# Shaping a nanobody against a DUF3846 protein

This site poses a mixed chemical problem: hydrophobic side chains lie among acidic ones across several strands and loops. A binder must cover the nonpolar surface while compensating polar groups for the water they lose. The target was a DUF3846 domain-containing protein from Eubacteriales.

Target sequence: MKVLIVEPGKYPREADIEHTLEAEQAVVGGTIEAVYPWRDSACIVCNDNGIAENLPLNRMLSDYDIIHGTFFVCGLISNDFTDLTPQQMKHYEEMYHDPQLFFLLGKTLCVEHTTPEEYARVMTPPPNTKESYER

Starting nanobody: EVQLVESGGGLVKPGGSLRLSCAASGFILGFVGMAWFRQAPGKEREFVSKIRANGIINYADSVKGRFTISRDNAKNSLYLQMNSLRAEDTAVYYCARLSYGDSEENAIWGQGTLVTVSS

In silico complex, binder last:
């Protein structure tokens, strides 16, 4: 099954995964939840406990929701997961291309598009770095 | 296209039972939070029961022990078994697909099915 894998702090990557619950759960690191944010025949598959387990903030889902942890994008057909088309693959890669940093300015959630190198510098501190935004 | 179609409502005497069904299309029901809500005339919509993607179930206190939520992933359907029905259970019952993190915000709602509990 052709999917787009999106990890915190990384560029998205195309992958071909087995269409089994085991393989899908292995990608997200736990039990899966499907999220249907688009009218397109595609969805996000993410960790169902990502918020409760405090997994790393990954990408903005909406103005006020952030997907926690690694997720993948796949196609939808007849109430099942399927391959992304080449057009869908390109579209969602562009949508999620840049890793994101999240921080609060007062009560306002702010999102910054970054690179994997900058993300790693900010989020993976040398010993005693304390200025990174974390959730 | 996304649709939720409730059925199984009707008139029933106090102490009776009904089974509500919700047929889902356009998404995989077994991997998303699903819920039942109800709205009595002149009242706000209230939570009845939910089942999370991982199968964890919650009930409103007013229905615990009387109502049972379940799903059949092969039929892409959600159910509510209602036992020991009371007059105060009279409402329109709605099936809902919850959004990320089981939020009601941006939930998708069915049209509802009327349950009337009366002598």
């Amino acid at each position: 099954m052709k999917v787009l894998i999106v990890e915190p702090g990384k560029y998205p990557r195309e992958a071909d995964i087995e269409h089994t619950l085991e393989a899908e759960q292995a990608v997200v690191g736990g039990t899966i939840e499907a999220v249907y944010p688009w009218r397109d025949s595609a969805c996000i598959v993410c960790n169902d406990n990502g918020i409760a387990e405090n997994l790393p903030l990954n990408r903005m889902l909406s103005d006020y929701d952030i997907i926690h942890g690694t997720f993948f994008v796949c196609g939808l057909i007849s109430n099942d997961f399927t391959d992304l088309t080449p057009q869908q693959m390109k579209h969602y890669e562009e949508m999620y291309h840049d890793p994101q940093l999240f921080f609060l300015l007062g009560k306002t959630l702010c999102v910054e598009h970054t690179t994997p190198e900058e993300y790693a510098r900010v989020m993976t501190p040398p010993p005693n770095t304390k200025e990174s935004y974390e959730r | 296209e996304v649709q939720l179609v409730e059925s199984g409502g009707g008139l029933v005497k106090p102490g009776g039972s009904l089974r509500l069904s919700c047929a889902a299309s356009g998404f995989i029901l077994g991997f998303v939070g699903m819920a039942w809500f109800r709205q009595a005339p002149g009242k706000e919509r209230e939570f009845v029961s939910k089942i999370r993607a991982n199968g964890i179930i919650n009930y409103a206190d007013s229905v615990k022990g009387r109502f049972t939520i379940s799903r059949d992933n092969a039929k892409n359907s959600l159910y509510l078994q209602m036992n020991s029905l009371r007059a105060e259970d009279t409402a329109v019952y709605y099936c809902a697909r919850l959004s990320y993190g089981d939020s009601e915000e941006n939930a998708i709602w069915g049209q509802g099915t009327l349950v009337t509990v009366s002598s």

All structures and binding effects here were predicted by computation, not measured in a laboratory. Numbering is sequential along each chain, and residues belong to the binder unless assigned to the target.

Initially, CDR1 lay against target Y36, N79 and F81, R52 in CDR2 formed a salt bridge with target D48, and CDR3 reached target V35 and I67.

## Trial 1: F31->Y, N54->Y, R97->W

These mutations gave a large predicted loss. Originally, F31 in CDR1 nestled against target L21, I32 and F81, N54 in CDR2 hydrogen-bonded to target D48, and R97 in CDR3 rested on target Y36. The bulkier variant could not be placed reliably, leaving its contacts unknown.

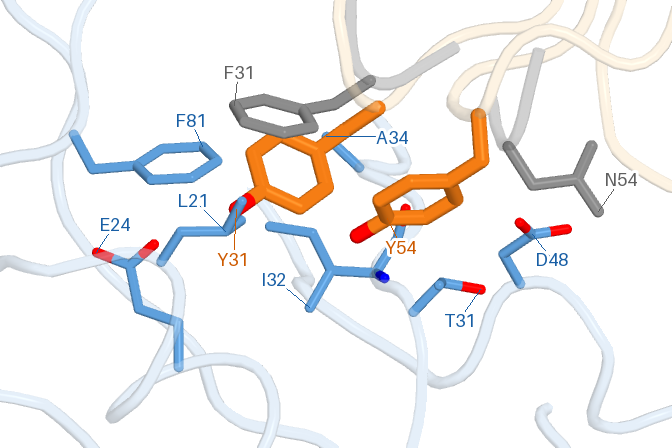
N54->Y and F31->Y on the earlier pose near target D48 and F81, with old side chains gray, new ones orange and target residues blue. Each close-up shows one of several predicted models, with close polar atoms joined by dashes; the text goes by what most predictions agree on, which may be fewer bonds.

## Trial 2: F31->N, A53->H, N106->M

This set was computed to be strongly unfavorable. A53 in CDR2 had touched target E33, while N106 in CDR3 only grazed target Y64. No dependable pose emerged, though a small polar amide seems a poor substitute for F31 among hydrophobic neighbors.

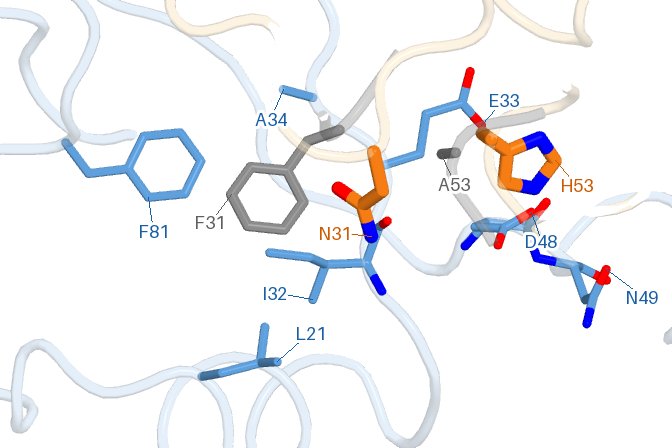
F31->N and A53->H on the earlier pose, near target I32, E33 and F81.

## Trial 3: R97->K, S99->G, Y100->F

The three CDR3 mutations brought a predicted loss. Y100 had contacted target V35, C46, I51, L61, D65 and I67 and hydrogen-bonded to the target H68 backbone. Phenylalanine lost that bond and several neighbors, suggesting that the hydroxyl helped seat the ring. However, K97 also retained little contact with target Y36, while position 99 still just brushed target E33.

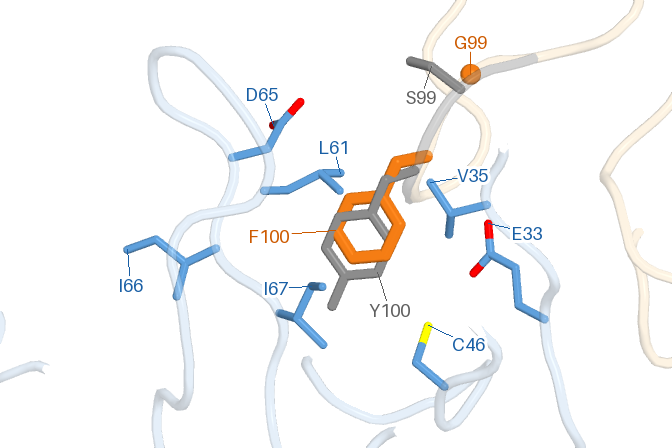
Y100->F and S99->G beside target E33, V35, L61 and D65.

## Trial 4: F31->N, N54->R, Y100->N

A large predicted loss followed. Two well-packed rings became small amides, and a long cation replaced N54 beside target D48. Lost hydrophobic burial is a plausible cause, but there was no trustworthy pose to examine.

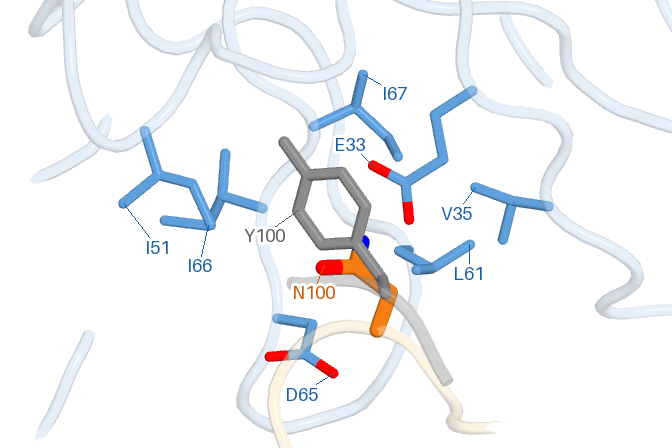
Y100->N on the earlier pose, among target V35, L61 and I67.

## Trial 5: F27->D, F31->W, V32->M

These CDR1 mutations were computed to be highly unfavorable. F27, which had leaned on target Y36, became charged. F31 grew, as did V32, previously in faint contact with target A34 and Y36. The variant's placement was too uncertain to reveal a cause.

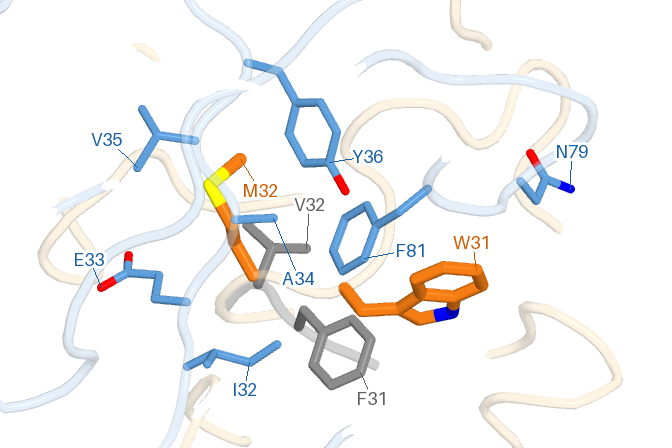
F31->W and V32->M on the earlier pose, near target A34, Y36 and F81.

## Trial 6: F27->W, N54->D, G101->F

The predicted loss was again large. Bulk was added at position 27 and at G101 in CDR3, which had skimmed target E33 and I51. D54 might have been repelled by target D48, but without a reliable pose this remained conjecture.

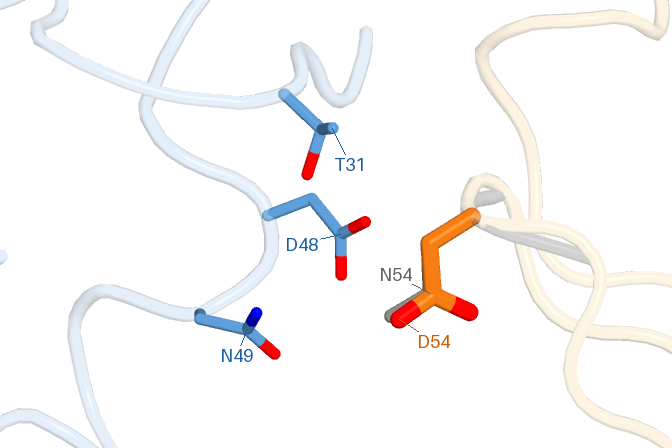
N54->D on the earlier pose, beside target T31, D48 and N49.

## Trial 7: F31->V, R97->D, S99->H

This combination was computed to be very unfavorable, so the starting nanobody remained the best design so far. Valine kept position 31 hydrophobic but shortened its reach, position 97 reversed its charge, and position 99 gained a ring. No convincing pose separated these effects.

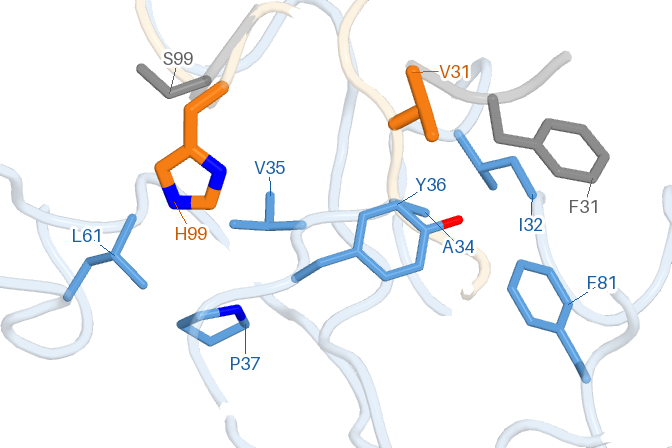
F31->V and S99->H on the earlier pose, near target I32, V35 and F81.

## Trial 8: N54->S, S103->N, E105->R

These mutations produced a predicted gain and were carried forward. S54 kept a hydrogen bond to target D48, added another through its backbone, and touched target T31. Neither CDR3 position had made steady contact before; now N103 grazed target D65 and R105 lay against target Y64. Exchanging a negative charge for a positive one probably suited this acidic neighborhood.

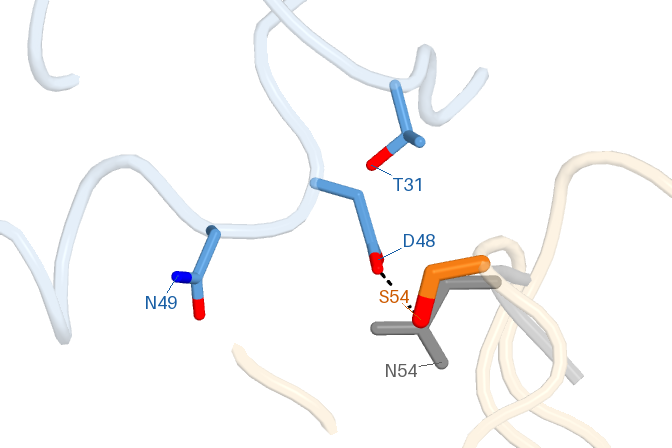
N54->S beside target T31, D48 and N49.

## Trial 9: I28->P, G30->A, V32->T

This CDR1 set was computed to be favorable and became part of the best design so far. Threonine, shaped like valine but bearing a hydroxyl, stayed against target Y36 and added a hydrogen bond to it. Proline, lacking an amide hydrogen, gave up the backbone bond from position 28 to target Y36 but packed against that residue and target N79 and F81. Position 30 still made no lasting contact. Proline and alanine may also have stiffened the loop.

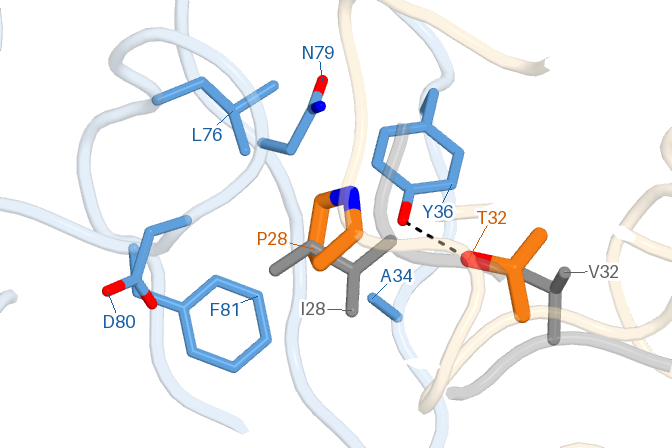
I28->P and V32->T near target Y36, N79 and F81.

## Trial 10: P28->L, Y100->N

The pair caused a large predicted loss. L28 restored the backbone bond to target Y36, but T32 lost its own bond there. N100 bonded to the target I66 backbone, yet kept only target V35 and I67 as packing partners. The new bonds apparently could not offset these losses.

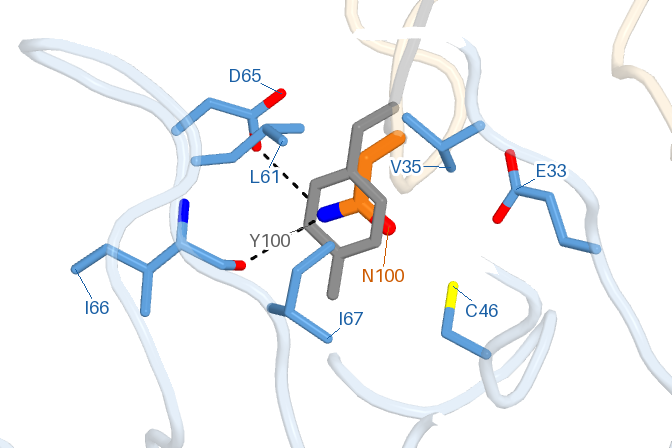
Y100->N among target V35, I66 and I67.

## Trial 11: G26->E, T32->M

Together these were computed to be strongly unfavorable. G26 in CDR1 had made a backbone hydrogen bond to target N79, whereas glutamate found no steady partner. M32 contacted target A34 and Y36 without threonine's hydrogen bond. F27 and P28 also lost contacts, suggesting that the longer side chains unsettled the loop.

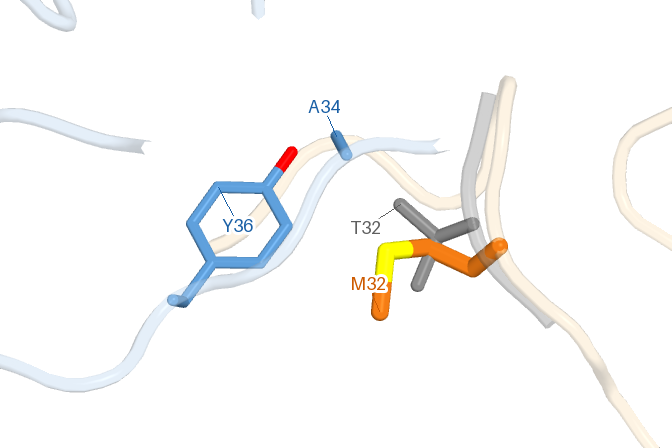
T32->M beside target A34 and Y36.

## Trial 12: F31->M, S54->R, R97->L

The result was a large predicted loss. M31 preserved the backbone pairing with target A34 but no longer reached target L21. R54 formed a salt bridge with target D48 and a hydrogen bond with target N49, while R52 lost those same interactions, so one arginine seemingly just displaced the other. L97 maintained contact with target Y36.

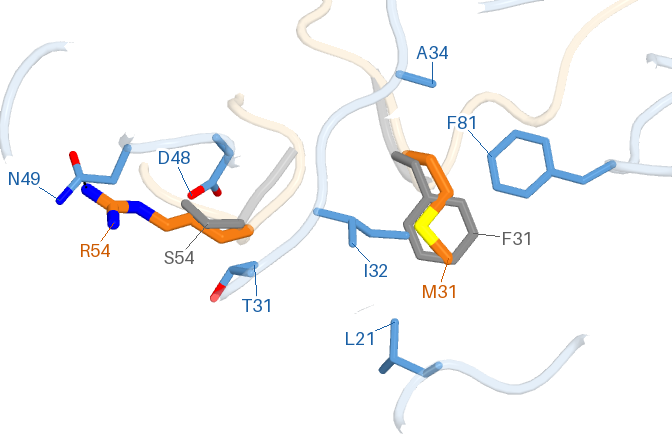
F31->M and S54->R near target L21, F81, D48 and N49.

## Trial 13: F27->Y, S54->E, R97->K

This variant was computed to be highly unfavorable. It adopted a different pose, with positions 27 and 97 leaving target Y36 for target I51, and Y27 bonding to target H68. E54 sat near target D63 and D65 instead of target D48. Charge repulsion may have contributed, though the rearrangement obscured individual effects.

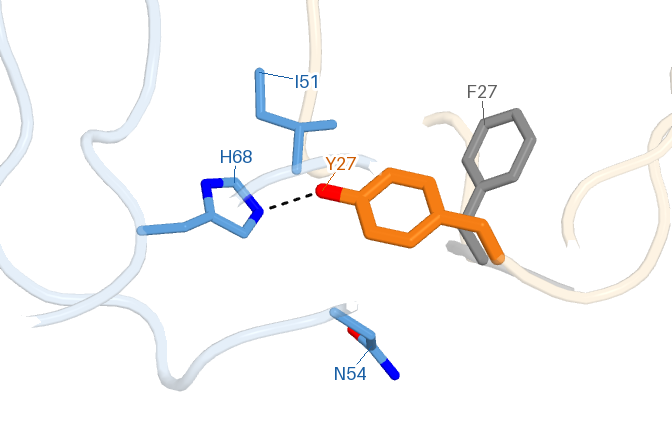
F27->Y near target I51, N54 and H68, with the old binder laid onto the new pose.

## Trial 14: P28->Y, Y100->R

A large predicted loss accompanied these mutations. R100 formed a salt bridge with target D65 but abandoned target C46, I51, L61 and I67, suggesting that charge pairing could not replace the ring's packing. Y28 regained the backbone bond to target Y36, while G26 and T32 lost their hydrogen bonds.

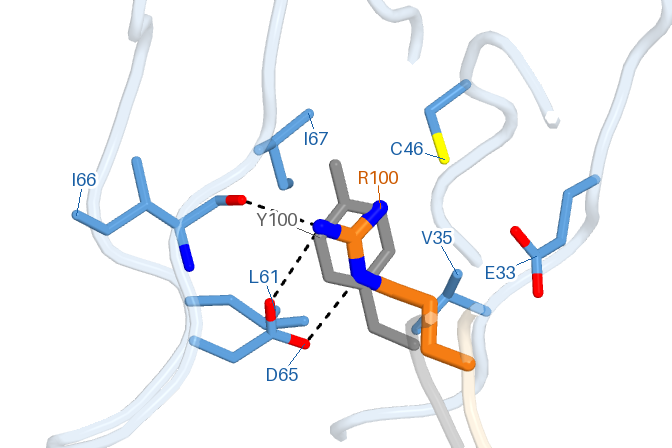
Y100->R among target V35, D65 and I66.

## Trial 15: S99->G, D102->G

These CDR3 mutations yielded a predicted gain and were kept. D102 had held a negative charge near target E33, and glycine presumably relieved the repulsion. Both new glycines touched the target only lightly, but G101 gained a backbone hydrogen bond to target E33, and N103 bonded to target D65. S99->G had also appeared in the unfavorable trial 3, a reminder that a combined outcome cannot be assigned to each mutation.

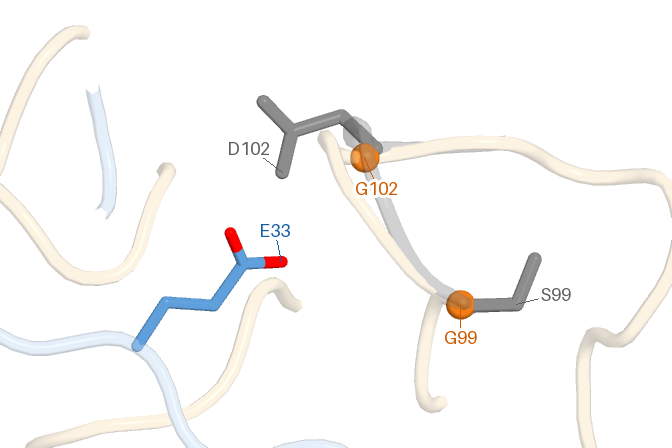
S99->G and D102->G beside target E33.

## The resulting design

The overall best design combined trials 8, 9 and 15: I28->P, G30->A, V32->T, N54->S, S99->G, D102->G, S103->N and E105->R. Its predicted gain over the start was large.

Final sequence: EVQLVESGGGLVKPGGSLRLSCAASGFPLAFTGMAWFRQAPGKEREFVSKIRASGIINYADSVKGRFTISRDNAKNSLYLQMNSLRAEDTAVYYCARLGYGGNERNAIWGQGTLVTVSS

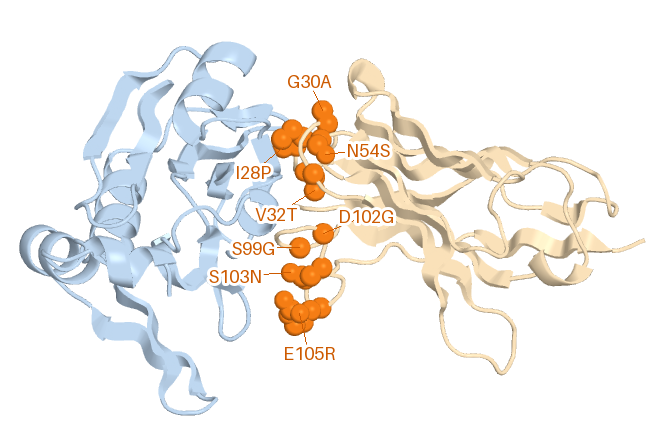
The final complex, with the target pale blue, the binder pale orange and side chains differing from the start as orange spheres.

## What this target wants from a binder

Because mutations always came in groups, preferences at single positions are inferences. The predictions favored two aromatic anchors: F31 against target L21, I32 and F81, and Y100 among target V35, L61 and I67, hydrogen-bonded to target H68. Every variant that replaced either ring showed a predicted loss.

Around these anchors, they favored a CDR1 fitted to target Y36 and N79 through glycine at 26, phenylalanine at 27, proline at 28 and a small hydroxyl-bearing side chain at 32. The target's acids were best met by cations and neutral donors: R52 and S54 at target D48, N103 and R105 at target D65, and a glycine-rich backbone at target E33.

The predictions argued against acidic side chains at 54 and 102, long ones at 26, 32 and 54, and trading an aromatic anchor for a salt bridge.